User: I want to learn what makes a binder better against one target, taking replacements one trial at a time. The target is a YCII-related domain-containing protein, possibly one domain of a longer chain: MYFLLFYDYIENVVDKRTPYREAHLALVNEYLEQGEIQLAGAFADPVDGAVLVFKTENKEHIEEFVRQDPYVQNGLVTKWRIREWRVVTGK
The starting binder is a nanobody of 115 residues, numbered straight along the chain: EVQLVESGGGLVQAGESLRLSCAASGSIANFNTLGWYRQPPGKQREGVAAIYGGGSLNYAESVKGRFAISKANAKNTVYLQMNSLRPEDTAVYYCKVLIGIDTYWGQGTQVTVSS

In silico complex, binder last:
């Protein structure tokens, strides 16, 4: 199953994320290497959110990622949500 | 500081089992992720099994139902039970732990499965 994790970021997240970015990317890379995260990125112009693409059979793995994410723990993410994504092409 | 040492690899026949061990020299109680990875000959390293910090488990599709990851807190050791081994499971297997920004890898143990 594919899911989209959406983040909404605080104002000026590019500056504010600096102390946490290395740990955030380390966590993302772990889920990538385990085959759960497929693609992740921030929106551009403005950098006000992100989408992370998960391939998993267990939505709880995504919720656990969110709980561990330094961006969430340190208040950089104002809102997050998970949507199932029915992929029709590109897999 | 954490040092990880894998053991239990070797040469086995298809259908046989092996148990890999990963002994840690420092505390891994505060891990974010803890897992096994493998690098098949000529391929990129890939995740095999993980324990996430909240306790949930993840397995690569190719090993589901055959491999089991576990952790013995008293021994500060992570295990990978590998059953019904196939030639495709041939790889160097690595143990890894992520704690915050710190990533610790073992040196790897060779598993070779002959047909």
């Amino acid at each position: 199953m594919y899911f989209l994790l959406f983040y909404d970021y605080i104002e000026n997240v590019v500056d504010k994320r600096t102390p946490y970015r290395e740990a955030h990317l380390a966590l993302v890379n772990e889920y990538l290497e385990q085959g759960e995260i497929q693609l992740a990125g921030a929106f551009a112009d403005p950098v006000d959110g992100a989408v992370l693409v998960f391939k998993t059979e267990n939505k709880e793995h995504i919720e656990e990622f969110v709980r561990q994410d330094p961006y969430v723990q340190n208040g950089l993410v104002t809102k997050w949500r998970i949507r199932e994504w029915r992929v029709v092409t590109g897999k | 500081e954490v040092q990880l040492v894998e053991s239990g690899g070797g040469l086995v026949q298809a259908g046989e089992s092996l148990r890999l061990s990963c002994a840690a020299s420092g505390s891994i109680a505060n891990f974010n992720t803890l897992g096994w990875y493998r690098q098949p000959p000529g391929k990129q390293r890939e995740g095999v099994a993980a324990i996430y910090g909240g306790g949930s488990l993840n397995y690569a599709e190719s090993v589901k139902g055959r491999f089991a990851i576990s952790k013995a807190n008293a021994k500060n050791t992570v295990y990978l039970q590998m059953n019904s081994l196939r030639p495709e499971d041939t790889a160097v297997y690595y143990c890894k732990v992520l704690i915050g920004i710190d990533t610790y890898w073992g040196q790897g143990t060779q598993v070779t499965v002959s047909s």
Where does it sit?

Advisor: On a strongly acidic patch of the target, made mostly of helix residues: Glu22, Ala23, Ala26, Leu27, Glu30, Tyr31, Glu33, Gln34, Glu60, His61, Glu64 and Gln68, with Glu36 in a nearby loop. All three of the binder's CDR loops take part. In CDR1, Asn32 hydrogen-bonds to Gln68 and Thr33 to Glu30. In CDR2, Tyr52 lies against Tyr31, Glu36, His61 and Glu64, while Asn58 holds Gln34. In CDR3, Lys96 forms salt bridges with Glu30 and Glu33, Leu98 covers Ala26 and Leu27, and Ile101 covers Glu22 and Ala23. Bear in mind that a model computed these structures and every binding change below; none of it was observed in an experiment.

User: Evaluate how Thr33Arg/Ser56Lys affects this binder compared with the starting design.

Advisor: It probably underperforms it, and the predicted loss is large, so the start remains the best design so far. Thr33 touches the target's Glu30 and hydrogen-bonds to it; Ser56, in CDR2, hydrogen-bonds to Glu64. Two positive charges facing two acids look sensible on paper, yet the model can't place this variant reliably, so the contacts don't explain the loss. Nor can it be pinned on either replacement.

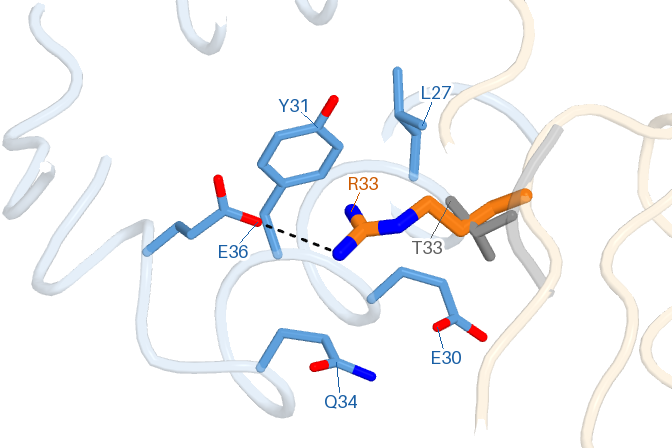
Thr33Arg beside the target's Glu30, Tyr31 and Gln34, with the old side chain in gray, the new one in orange and target residues in blue. These views use one predicted model apiece and draw its polar contacts as dashes; the discussion ignores those that don't recur across predictions.

User: Which better describes Thr33Tyr/Ser56Lys: a stronger binder than the best design so far, or a weaker one?

Advisor: A weaker one, by prediction, and it is dropped. The same two contacts are at stake, with Glu30 and Glu64. Tyr33 would be much bulkier than Thr33, which may be hard to fit, but there is no dependable modelled pose to confirm that. Lys56 is present again, so the two effects stay tangled.

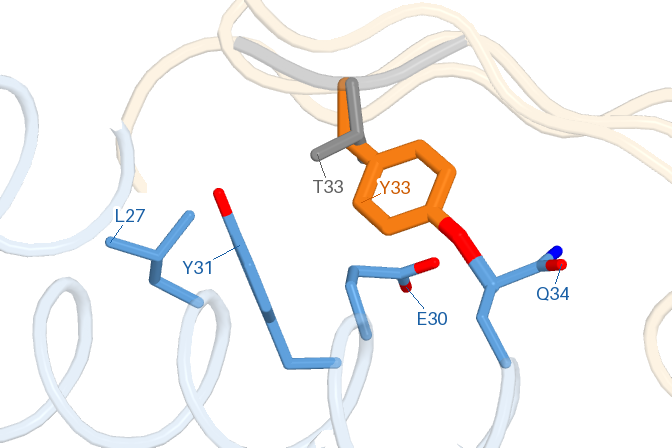
Thr33Tyr, with the target's Leu27, Glu30, Tyr31 and Gln34.

User: Could Tyr52Val/Asn58Leu weaken the interaction with the target?

Advisor: Unlikely; predicted binding stays about the same, so the best design so far is unchanged. Both positions are in CDR2. Val52 still meets Tyr31 and Glu64 and reaches Gln68, but loses Tyr52's hydrogen bond to Glu36 and its contact with His61. Leu58 gives up Asn58's hydrogen bonds to Gln34, yet touches Tyr31, Gln34, Glu36 and His61. The added nonpolar contact may offset the lost polar ones.

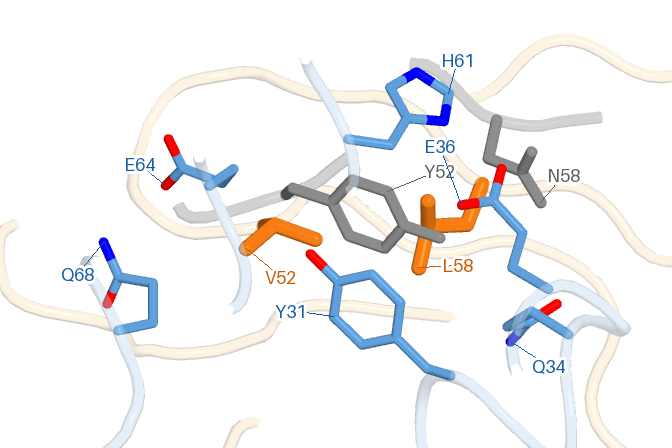
Tyr52Val and Asn58Leu near the target's Tyr31, Gln34, Glu36, His61 and Glu64.

User: Is Asn58Tyr/Leu98Ile bad news for the binding?

Advisor: Yes, bad news: a large predicted loss, and neither replacement is kept. Asn58 hydrogen-bonds to Gln34 and rests on Glu36, while Leu98, in CDR3, covers Ala26 and Leu27. Isoleucine is as greasy as leucine but differently branched, so its shape may suit that spot less well. With no trustworthy pose and two replacements together, this remains a guess.

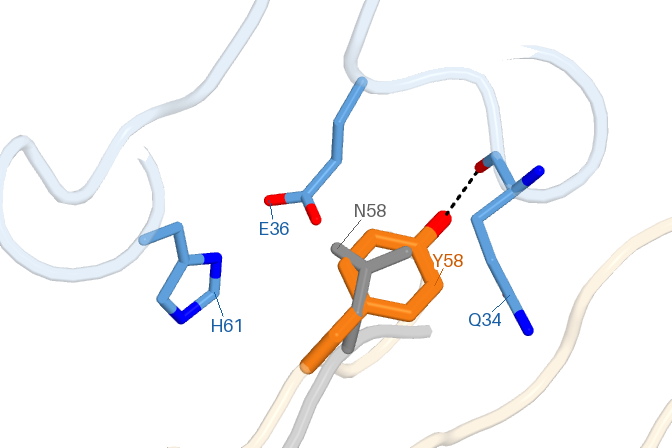
Asn58Tyr, with the target's Gln34, Glu36 and His61.

User: Evaluate how Ala50Gln, on its own, compares with the best design so far.

Advisor: It probably underperforms, so Ala50 stays. This small CDR2 residue sits against the target's Gln34. Glutamine is longer and polar, and there may be little room for it, though the model offers no firm placement to check. Here, at least, the predicted loss belongs to a single replacement.

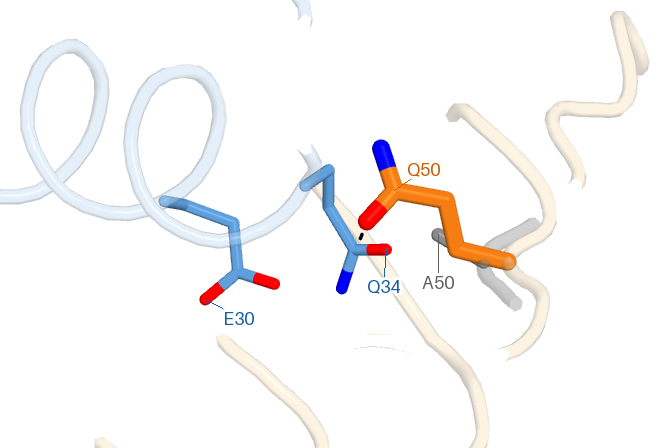
Ala50Gln beside the target's Glu30 and Gln34.

User: And Thr33Ile: a stronger binder than the best design so far, or a weaker one?

Advisor: Neither; it is predicted to bind about equally well, and Thr33 stays for now. Ile33 keeps the contact with Glu30 but can't make threonine's hydrogen bond. Several CDR2 hydrogen bonds to Glu64, from Gly53, Gly55 and Ser56, also vanish from the model. As the prediction holds level despite this, those bonds may count for little individually.

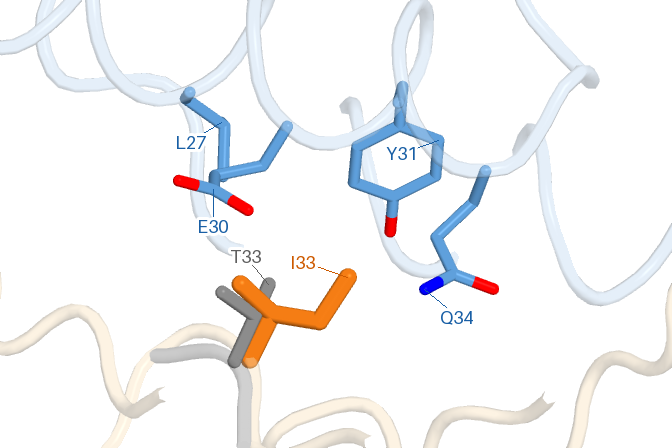
Thr33Ile, with the target's Leu27, Glu30, Tyr31 and Gln34.

User: Could Thr33Val weaken the interaction?

Advisor: Unlikely; it is predicted to strengthen it, and Val33 is carried forward. Like Ile33, it rests on Glu30 without threonine's hydrogen bond. Asn58 also loses its bond to Gln34's side chain, keeping the one to Gln34's backbone. Valine is nonpolar and close to threonine in size, which may suit this spot, but the listed contacts don't show why it should beat isoleucine.

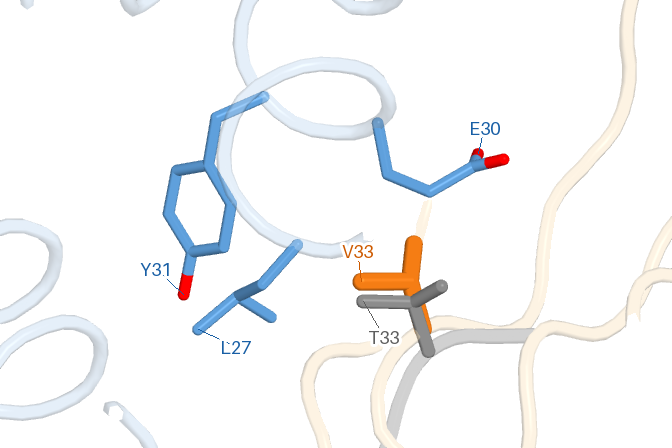
Thr33Val against the target's Leu27, Glu30 and Tyr31.

User: Starting from the Val33 design, is Val33Asp/Ile101Glu bad news?

Advisor: Yes, and the predicted loss is large; both are rejected. Val33 lies on Glu30, and Ile101, in CDR3, lies on Glu22 and Ala23. Each replacement brings a negative charge towards a glutamate, so repulsion is a likely reason. The pair was tried together, so their shares can't be separated.

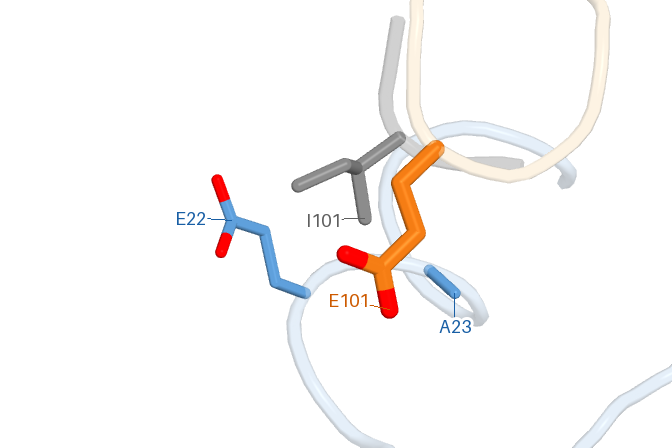
Ile101Glu laid onto the earlier design's pose, near the target's Glu22 and Ala23.

User: Evaluate how Gly53Arg/Asn58Arg compares with the best design so far.

Advisor: It probably outperforms it, and both arginines are carried forward. Gly53 had offered only a backbone hydrogen bond to Glu64; Arg53 instead lies on Gln68. Asn58 had bonded to Gln34's backbone and touched Glu36. Arg58 keeps both, adds a bond to Gln34's side chain and extends to His61. A long, positive side chain plausibly suits this acidic surface, although the trial doesn't say which arginine matters more.

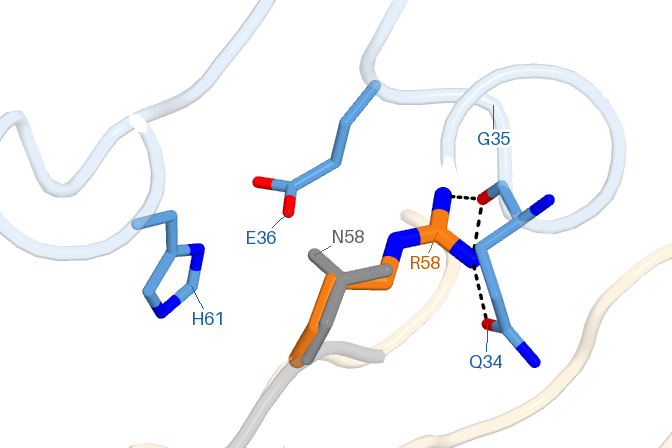
Asn58Arg, with the target's Gln34, Gly35, Glu36 and His61.

User: Now Arg58Met/Leu98Phe: stronger or weaker?

Advisor: Weaker, with a large predicted drop, so Arg58 and Leu98 remain. Methionine is long but uncharged, and can't replace Arg58's hydrogen bonds to Gln34. Leu98, which now touches Glu30 as well as Ala26 and Leu27, gives way to a bulkier aromatic ring. Either change could hurt, and the model settles on no clear pose.

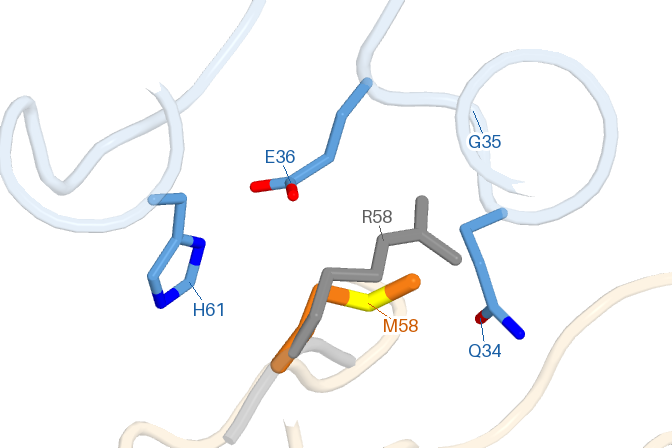
Arg58Met near the target's Gln34, Gly35, Glu36 and His61.

User: Could Ala50Tyr/Leu98His weaken the interaction?

Advisor: Yes, it likely weakens it, and by a lot, so neither is kept. Ala50 sits on Gln34, where tyrosine is far larger. Leu98 covers Ala26, Leu27 and Glu30, where histidine is more polar and a poorer match for the nonpolar pair. Both are plausible causes, but the variant's placement is too uncertain to choose between them.

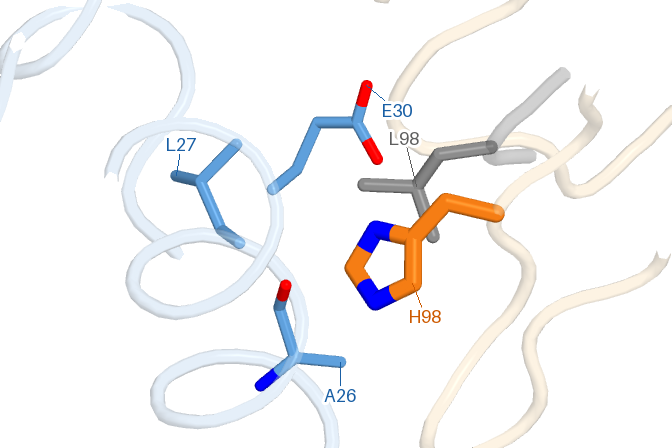
Leu98His beside the target's Ala26, Leu27 and Glu30.

User: Is Ser56Gln/Thr103Ser bad news for the binding?

Advisor: No, good news: the prediction improves, and both replacements are carried forward. Ser56 had been left with only slight contact with the target's Asn58, Glu60 and His61. Gln56 is longer and lies along Glu60, His61 and Glu64. Residue 103, in CDR3, has no lasting target contact before or after, so Gln56 is the likelier source of the gain, though that isn't isolated. Arg53 loses its contact with Gln68 here.

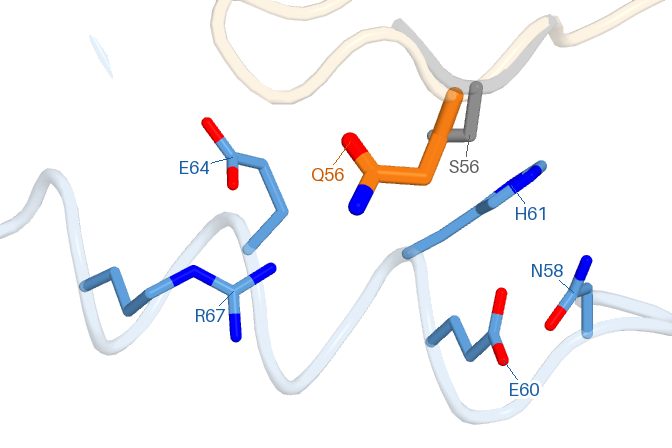
Ser56Gln, with the target's Asn58, Glu60, His61, Glu64 and Arg67.

User: Evaluate how Tyr52Gly/Arg53Phe compares with the best design so far.

Advisor: It probably underperforms by a wide margin, so both are dropped. Tyr52 touches Tyr31, Glu36, His61 and Glu64 and hydrogen-bonds to Glu36; glycine has no side chain to do any of that. Arg53 only grazes Glu64 and Gln68, so losing Tyr52 may be the heavier blow, but no reliable pose supports that reading.

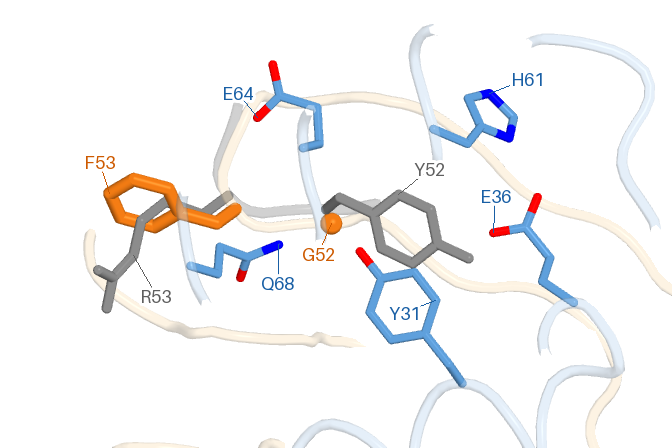
Tyr52Gly and Arg53Phe near the target's Tyr31, Glu36, His61, Glu64 and Gln68.

User: Which describes Asn32Tyr/Gly35Tyr better: stronger or weaker?

Advisor: Weaker, with another large predicted loss, and the best design so far stands. Asn32 hydrogen-bonds to Gln68 through both its backbone and its side chain. Gly35, also in CDR1, comes only lightly near Gln34. Two bulky rings replace two smaller residues, so crowding is a reasonable suspicion, but the model shows no convincing arrangement.

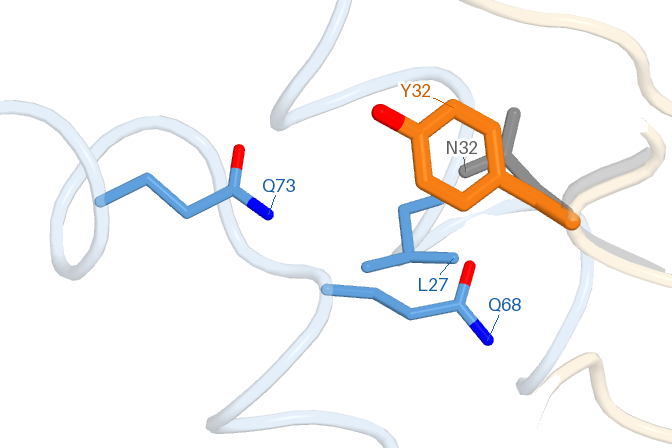
Asn32Tyr laid onto the earlier design's pose, near the target's Leu27, Gln68 and Gln73.

User: Could Arg58Tyr alone weaken the interaction?

Advisor: Yes, it likely weakens it, and the predicted loss is large. Arg58 stays. Tyr58 keeps the hydrogen bond to Gln34's backbone and still touches Gln34 and Glu36, but loses the bond to Gln34's side chain and the contact with His61. It also lacks arginine's positive charge, which probably matters beside Glu36. Arg53 regains Gln68, evidently without making up the difference.

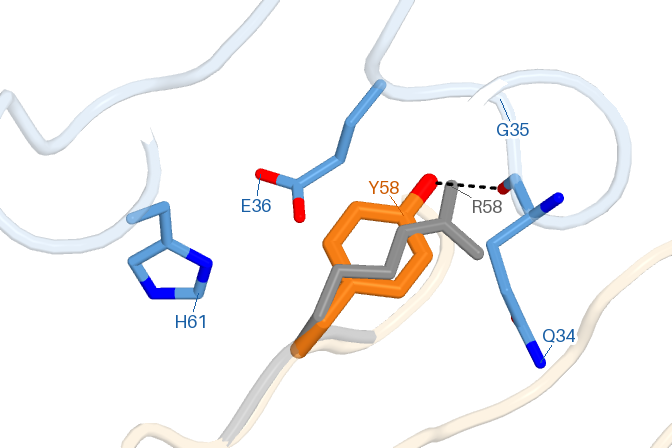
Arg58Tyr, with the target's Gln34, Gly35, Glu36 and His61.

User: Is Tyr52Phe/Gln56Gly bad news?

Advisor: Yes, a large predicted loss, and neither is kept. Phe52 differs from tyrosine only by the missing hydroxyl, and with it goes the hydrogen bond to Glu36; contacts with His61 and Glu64 disappear too. Gly56 barely reaches His61, where Gln56 had covered Glu60, His61 and Glu64. Both changes strip contact from the same region, so the blame can't be divided.

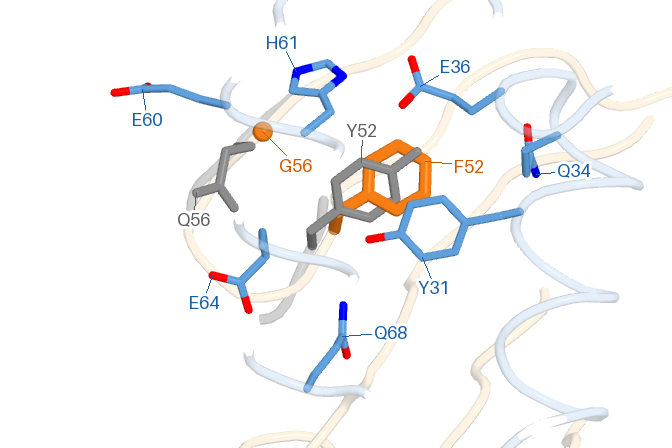
Tyr52Phe and Gln56Gly near the target's Tyr31, Glu36, Glu60, His61 and Glu64.

User: So which design comes out best overall?

Advisor: The one carrying Thr33Val, Gly53Arg, Ser56Gln, Asn58Arg and Thr103Ser. It is predicted to bind far better than the start, with moderate confidence in its modelled interface: EVQLVESGGGLVQAGESLRLSCAASGSIANFNVLGWYRQPPGKQREGVAAIYRGGQLRYAESVKGRFAISKANAKNTVYLQMNSLRPEDTAVYYCKVLIGIDSYWGQGTQVTVSS

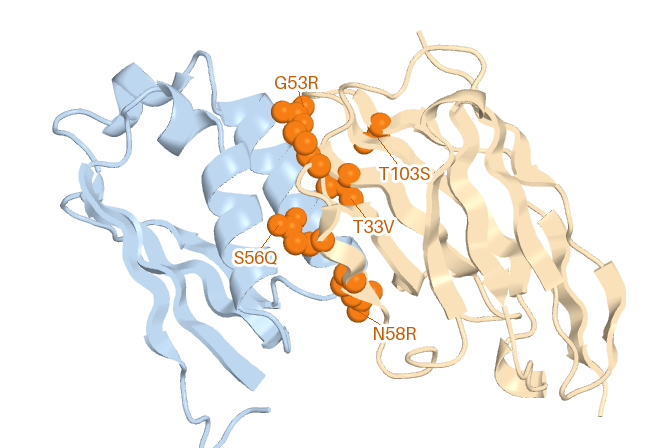
The whole final complex, target in pale blue and binder in pale orange, with side chains that differ from the start as orange spheres.

User: What does this target want from a binder, then?

Advisor: The predictions favor a binder that answers an acidic surface with positive or neutral polar groups around a small nonpolar core. Position 58 gives the clearest lesson: arginine, holding Gln34 beside Glu36 and His61, is favored, and tyrosine alone costs a lot. Position 33 favors compact, nonpolar valine over threonine or isoleucine; arginine, tyrosine and aspartate all sat in losing pairs. Position 50 should stay small, since glutamine alone was worse.

Other lessons are less certain because replacements came together. Position 98 seems to want leucine against Ala26 and Leu27, as isoleucine, phenylalanine and histidine all appeared in heavy losses. Tyrosine looks best at 52, though valine held level when paired with Leu58. Glutamine at 56 looks useful, while Asn32 and Ile101 are best left alone. Lys96, never varied, pairs with Glu30 and Glu33 and is worth keeping. Avoid adding acids here, and avoid bulk where the binder is small. Positive charge isn't a cure-all either: it came with gains at 53 and 58, but with losses at 33 and 56.